Biochemist: The target is a plasmid stabilization protein from unclassified Acidobacteriota.

Target sequence: MNVSEPASLELTEAVRWYEERRPGWGSRLFDSVTDALTLIEAYSEIGSVRQGPFSARQFRVRGFPYVIVYRVRSDDIYVVAVAHTSRRPGYWSHRD

Starting nanobody: EVQLVESGGGLVQAGGSLRLSCVASGIITDNTVLAWYRQPPGNERDWVATIFVLTLLYADSVKGRFTVSRDNAKNTLYLQMNSLEPEDTATYYCWDKGRNIWGQGTLVTVSS

The predicted pose of the binder on its target:
Amino acid sequence: MNVSEPASLELTEAVRWYEERRPGWGSRLFDSVTDALTLIEAYSEIGSVRQGPFSARQFRVRGFPYVIVYRVRSDDIYVVAVAHTSRRPGYWSHRD
Amino acid sequence: EVQLVESGGGLVQAGGSLRLSCVASGIITDNTVLAWYRQPPGNERDWVATIFVLTLLYADSVKGRFTVSRDNAKNTLYLQMNSLEPEDTATYYCWDKGRNIWGQGTLVTVSS
């Protein structure tokens, strides 16, 4: 599994945002995201196929308004985004 | 089968520093979720710090004093502990979340 730099930055910002509002909630978000990533690595087709180019999939983060956007590549899983559900669908589509 | 082995613990005076190491027998990468936990004598295991790609997290009690880092070429996770206090006395464990494996721990004792 390979987490892209933009996705990693989104995770870091989300963790900081929640932690600033309530101590311990950044860590809870982080745990839910990394639990989702563990499931995706074990079950690469668990996420819903999104319409559009490049066959991206998405998987909801439990307990938080985030989705993991990822692609199944020939030799790994590539995490494109850690996307807040309020953001414009497909805003990440220019990412490699 | 990956194993984690912590080292670097010992006795240190309050205000002192220690650097803990956790060596993995298997490959770790930026995409490996690695964490430090500690168990004070007679207490439950408490989270200390986590590293994953660009994300570094710290418990409030250690923020500004402890630094987590890793060297993937050496399959090693580090915890730099500065300005140690007697309340930091604990057995320190490393954890690989994806593999759900723990080290055996290294004891840190901070005397006043």
């Amino acid at each position: 599994m390979n987490v892209s730099e933009p996705a990693s930055l989104e995770l870091t910002e989300a963790v900081r945002w929640y932690e600033e509002r309530r101590p311990g909630w950044g860590s809870r978000l982080f745990d839910s995201v990394t639990d989702a990533l563990t499931l995706i690595e074990a079950y690469s087709e668990i996420g819903s196929v999104r319409q559009g180019p490049f066959s991206a999939r998405q998987f909801r983060v439990r307990g938080f308004p985030y989705v993991i956007v990822y692609r199944v590549r020939s030799d790994d899983i590539y995490v494109v985004a850690v996307a807040h559900t309020s953001r414009r669908p497909g805003y990440w589509s220019h990412r490699d | 089968e990956v194993q984690l082995v912590e080292s670097g613990g010992g006795l240190v005076q309050a205000g002192g520093s220690l650097r803990l190491s956790c060596v993995a027998s298997g490959i770790i990468t930026d995409n490996t979720v690695l964490a430090w936990y500690r168990q004070p004598p007679g207490n439950e295991r408490d989270w200390v710090a986590t590293i994953f790609v660009l994300t570094l997290l710290y418990a409030d009690s250690v923020k500004g004093r402890f630094t987590v880092s890793r060297d993937n070429a050496k399959n090693t996770l580090y915890l730099q502990m500065n300005s140690l206090e007697p309340e930091d006395t604990a057995t320190y464990y490393c954890w690989d979340k994806g593999r759900n494996i723990w080290g055996q721990g290294t004891l840190v004792t901070v005397s006043s």

Structural biologist: Every structure and outcome here is a computational prediction about the interface, with nothing measured.

Biochemist: Numbering sequentially along each chain, what does L54E in the nanobody's CDR2 do?

Structural biologist: Predicted affinity is lower, so the starting design remains the baseline. Leu54 rests against the target's helical Ser8 and Leu9, and its backbone hydrogen-bonds to Ser8. Glutamate loses that bond and only grazes Ser8, Leu9 and Thr12. A charged group is probably a poor substitute for leucine's hydrophobic surface here.

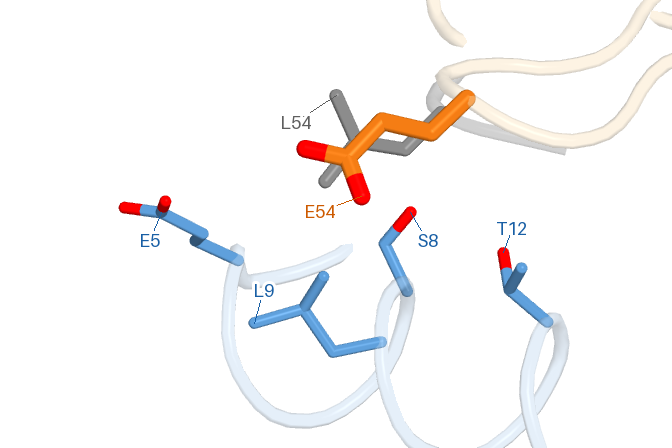
L54E beside target Glu5, Ser8, Leu9 and Thr12, with the old side chain gray, the new one orange and target residues blue. Here and below, any dashes link polar atoms that lie close in one sampled model; the text follows the consensus of the predictions, so the two can differ.

Biochemist: What about its neighbor, with V53L?

Structural biologist: The change is predicted to be harmless but no improvement, so the baseline keeps valine. Both side chains touch the target's Ser8, and leucine also reaches Val3. Elsewhere, binder Thr55 gains contact with target Val15, while binder Asn31 stops packing against target Met1. These shifts may simply cancel.

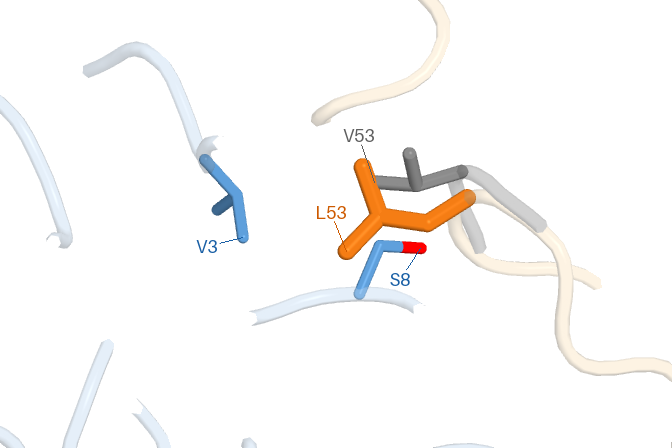
V53L with target Val3 and Ser8.

Biochemist: How does T50G/K97L fare?

Structural biologist: It scores far below the baseline, with no reliable binding arrangement predicted. In the baseline, CDR2's Thr50 touches the target's Phe30. Lys97, in CDR3, hydrogen-bonds to target Thr34 and the backbone of Asp31, and forms a salt bridge with Asp35. Leucine cannot make those polar interactions, and glycine has no side chain to offer Phe30. Either loss could be responsible.

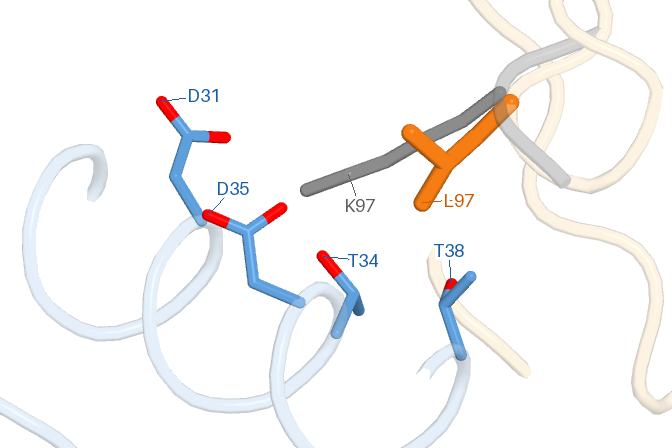
K97L laid onto the baseline's pose, with target Asp31, Thr34, Asp35 and Thr38.

Biochemist: And N31R/L54W, spanning CDR1 and CDR2?

Structural biologist: This candidate underperforms badly in silico and yields no trustworthy complex. The binder's Asn31 had lain against the target's Met1 and Asn2, hydrogen-bonding to the backbone of Met1 and Val3, while Leu54 covered Ser8 and Leu9. Both replacements are much larger and might crowd the interface, but their effects cannot be separated.

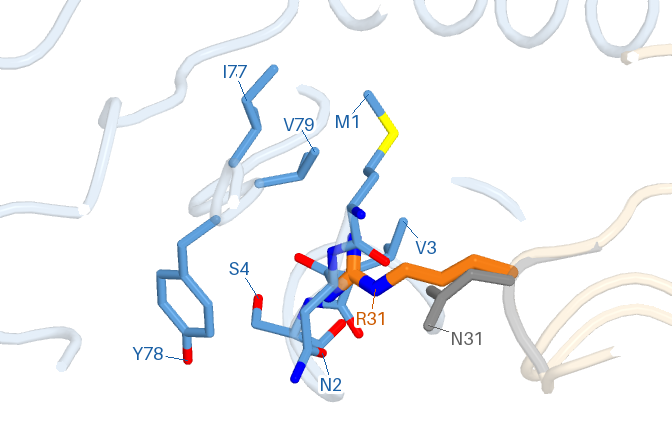
N31R laid onto the baseline's pose, with target Met1, Asn2, Val3, Ser4, Ile77, Tyr78 and Val79.

Biochemist: What happens with N31L/L57E?

Structural biologist: Predicted affinity is far lower, and the binder's placement is too uncertain to read new contacts. Leucine lacks the amide with which Asn31 can hydrogen-bond to the target's N-terminal backbone. Glutamate puts a charge where CDR2's Leu57 met the ring of target Phe30. Both are plausible causes.

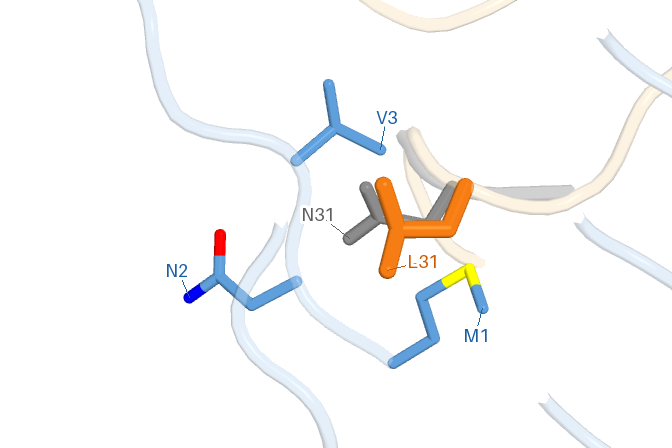
N31L laid onto the baseline's pose, with target Met1, Asn2 and Val3.

Biochemist: What does V53D do on its own?

Structural biologist: It is predicted to be very harmful, leaving no dependable pose. Valine had packed against the target's Ser8. Since leucine is tolerated here, the likely problem is a carboxylate that would have to give up water at a site suited to nonpolar side chains.

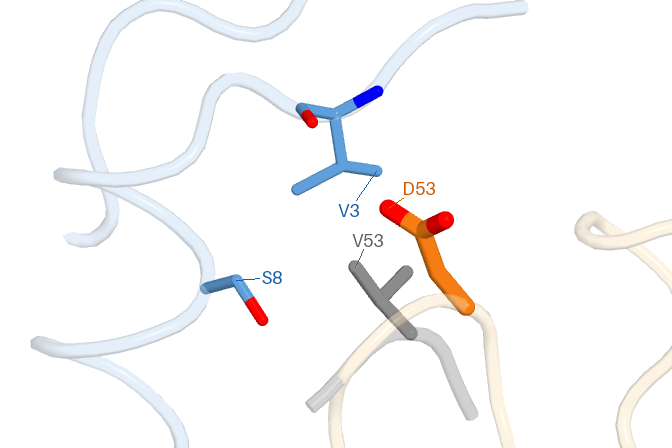
V53D with target Val3 and Ser8.

Biochemist: How about T32S in CDR1?

Structural biologist: It scores level with the baseline and is not adopted. Neither threonine nor serine makes a consistent contact with the target, so the missing methyl group seems to matter little.

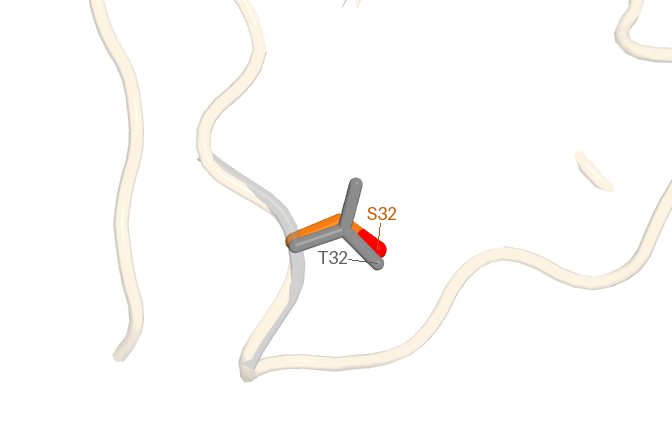
T32S, with no target residue close enough to be drawn.

Biochemist: And L56I in CDR2?

Structural biologist: Predicted affinity is higher, and this candidate becomes the baseline. The contacts don't explain it, as neither side chain touches the target consistently. Isoleucine's branching near the backbone might steady CDR2, but that is conjecture.

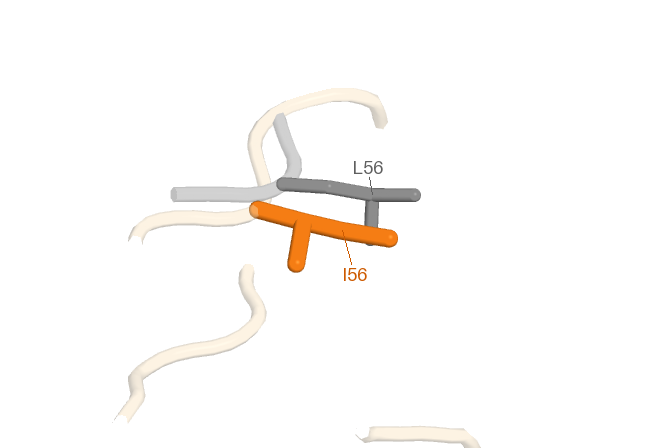
L56I, with no target residue near enough to appear.

Biochemist: With Ile56 in place, what does T55S do?

Structural biologist: It underperforms the baseline in silico, so threonine stays. Serine preserves both the hydrogen bond to target Thr12 and the packing against Phe30, and binder Leu57 even gains contact with target Ser27. No lost contact accounts for the result, though threonine's methyl may fill space or restrain the loop.

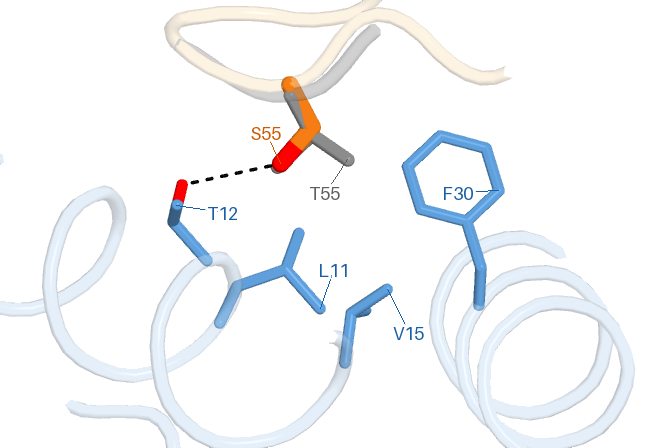
T55S with target Leu11, Thr12, Val15 and Phe30.

Biochemist: What about K97R in CDR3?

Structural biologist: The candidate scores below the baseline. Arginine keeps the salt bridge to target Asp35 and the hydrogen bond to Thr34, and adds a salt bridge to Asp31. However, lysine's bond to the Asp31 backbone and its packing against Asp35 disappear, and binder Val33 loses contact with target Thr34. Hydrogen bonds gained by binder Asn31 and Leu54 do not compensate. Lysine's compact tip probably fits better than the broad guanidinium group.

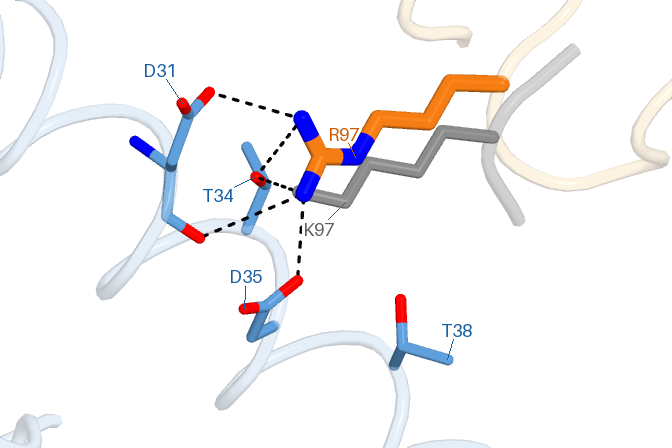
K97R with target Asp31, Thr34, Asp35 and Thr38.

Biochemist: How does K97E/G98Y compare?

Structural biologist: Predicted affinity is much lower, and no credible complex emerges. Glutamate reverses the charge facing the target's Asp31 and Asp35, presumably turning attraction into repulsion. Tyrosine adds a large ring where the binder's Gly98 only brushed target Thr38, so crowding could also contribute.

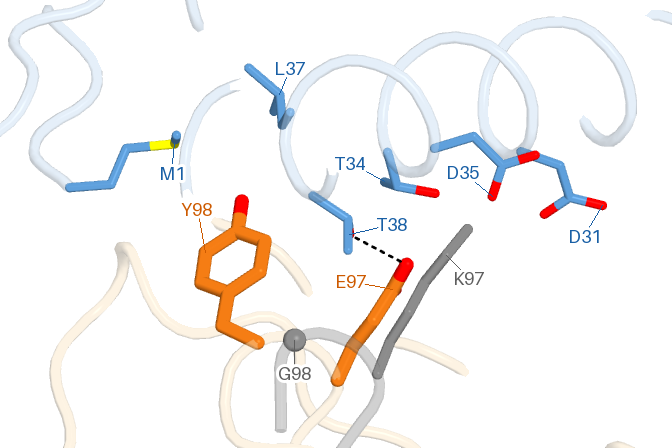
K97E/G98Y with target Met1, Asp31, Thr34, Asp35, Leu37 and Thr38.

Biochemist: What does T50A do in CDR2?

Structural biologist: It outperforms the baseline by a wide margin in silico and replaces it. Alanine still touches the target's Phe30. Meanwhile, the binder's framework Trp47 gains contact with target Ser27, and binder Thr55 and Leu57 both reach target Val15. A small nonpolar side chain may let the surfaces settle closer without burying a hydroxyl. The earlier glycine came with K97L, so it cannot tell us whether smaller still would do.

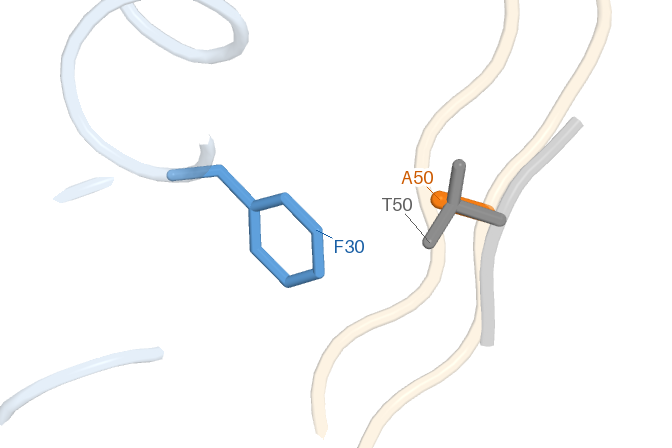
T50A with target Phe30.

Biochemist: On that baseline, what about F52L/L57K?

Structural biologist: It scores far below the baseline. The binder's Phe52 spans the target's Val3, Leu11, Phe30, Thr34 and Leu37, whereas leucine reaches only Phe30. Lys57 keeps Ser27 and Phe30, adding a hydrogen bond to Ser27 and a salt bridge to target Asp31, but loses Val15. Binder Val33 also parts from Phe30. The lost hydrophobic packing probably outweighs the polar gains, though neither change is isolated.

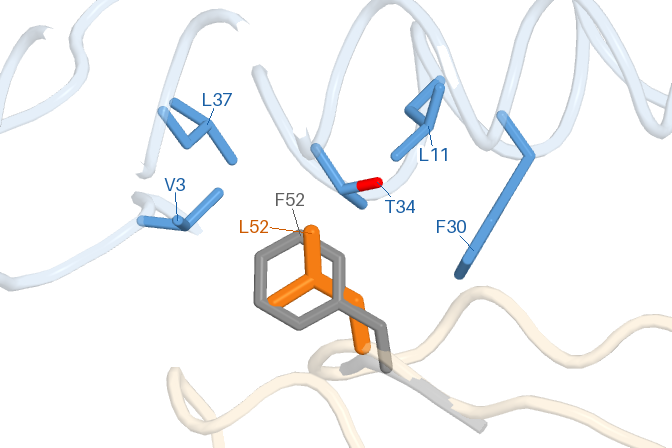
F52L with target Val3, Leu11, Phe30, Thr34 and Leu37.

Biochemist: And V53H?

Structural biologist: That change is predicted to be harmful. In this baseline, Val53 touches the target's Val3 and Ser8, and histidine retains only Ser8. Together with the leucine and aspartate results, this suggests the position prefers an aliphatic side chain to a polar one.

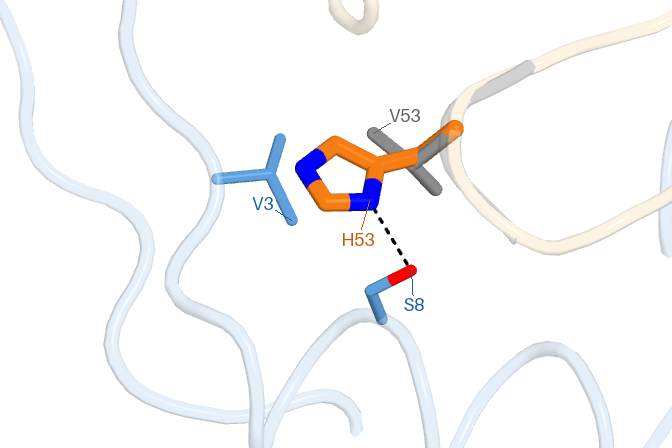
V53H with target Val3 and Ser8.

Biochemist: How does N31Q/V33I in CDR1 fare?

Structural biologist: The pair is predicted to be helpful and is carried forward. Gln31 keeps asparagine's contact with target Asn2 and its hydrogen bond to the Val3 backbone, and now packs against Val3 too. Ile33 touches target Phe30 and Thr34, as valine did. Binder Leu54 regains its backbone bond to Ser8, while Val53 loses contact with Val3. Each change adds a carbon without altering the chemistry, perhaps improving the fit, but neither can be credited alone.

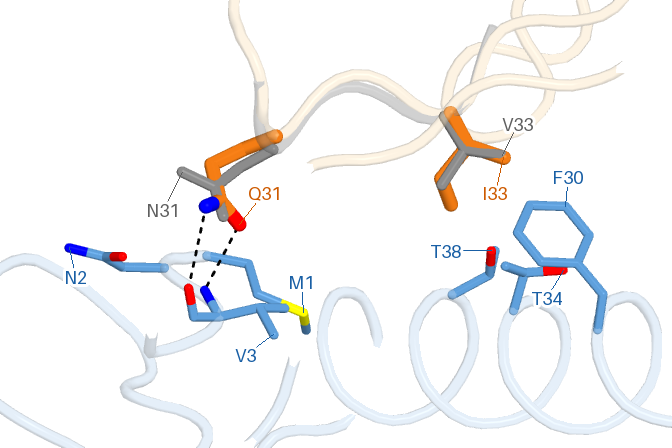
N31Q/V33I with target Met1, Asn2, Val3, Phe30, Thr34 and Thr38.

Biochemist: What about L54R/L57F?

Structural biologist: Predicted affinity is lower, so the baseline stands. Arg54 forms a salt bridge with the target's Glu5 and still touches Leu9, but gives up both the packing and the backbone bond at Ser8. Phe57 keeps target Ser27 and Phe30 and adds Val15. Losing the hold on Ser8 would fit the L54E result, although the phenylalanine could share responsibility.

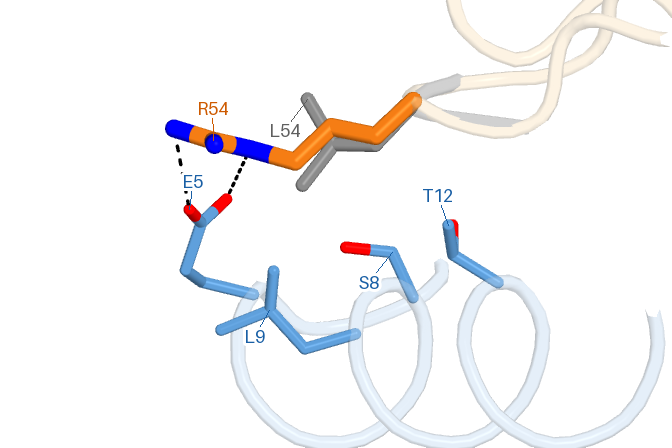
L54R with target Glu5, Ser8, Leu9 and Thr12.

Biochemist: Which design is best overall?

Structural biologist: The one carrying N31Q/V33I/T50A/L56I, which scores far above the starting nanobody and has a confidently predicted interface.

Final sequence: EVQLVESGGGLVQAGGSLRLSCVASGIITDQTILAWYRQPPGNERDWVAAIFVLTILYADSVKGRFTVSRDNAKNTLYLQMNSLEPEDTATYYCWDKGRNIWGQGTLVTVSS

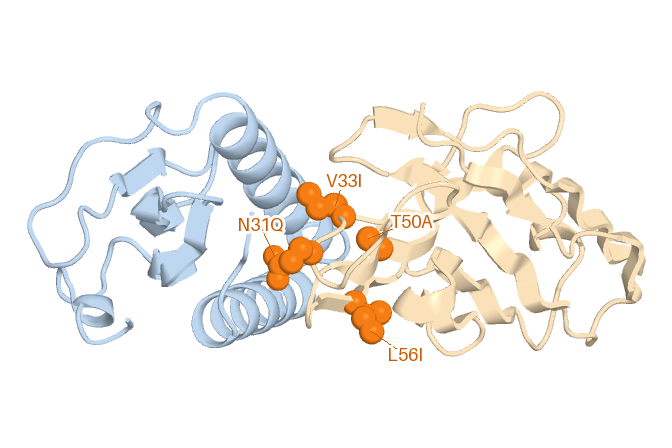
The whole final complex, with the target pale blue, the binder pale orange and side chains that differ from the start as orange spheres.

Biochemist: So what does this target want from a binder?

Structural biologist: The predictions favor close, mostly nonpolar packing around the target's Phe30. The binder's Phe52 supplies a ring that also reaches Val3, Leu11, Thr34 and Leu37, supported by aliphatic Ile33 and Leu57 and a small alanine at position 50. Along the target's Ser8, Leu9 and Thr12, they favor valine or leucine at binder position 53, leucine at 54 and threonine at 55. Isoleucine is preferred at 56, without direct contact.

Polar groups complete the modelled interface. An amide at binder position 31 bonds to the target's N-terminal backbone, and Lys97 engages target Asp31, Thr34 and Asp35. In the framework, Lys63 pairs with target Glu19, which also lies near the binder's like-charged Asp60, though neither binder position is varied here.

The predictions argue against aspartate or histidine at 53, charge at 54, serine at 55 and replacing Lys97, even with arginine. Less certainly, because the changes came in pairs, they discourage shrinking Phe52, putting a charge at 57 or removing the amide at 31. Above all, they do not favor giving up a close fit to gain a salt bridge.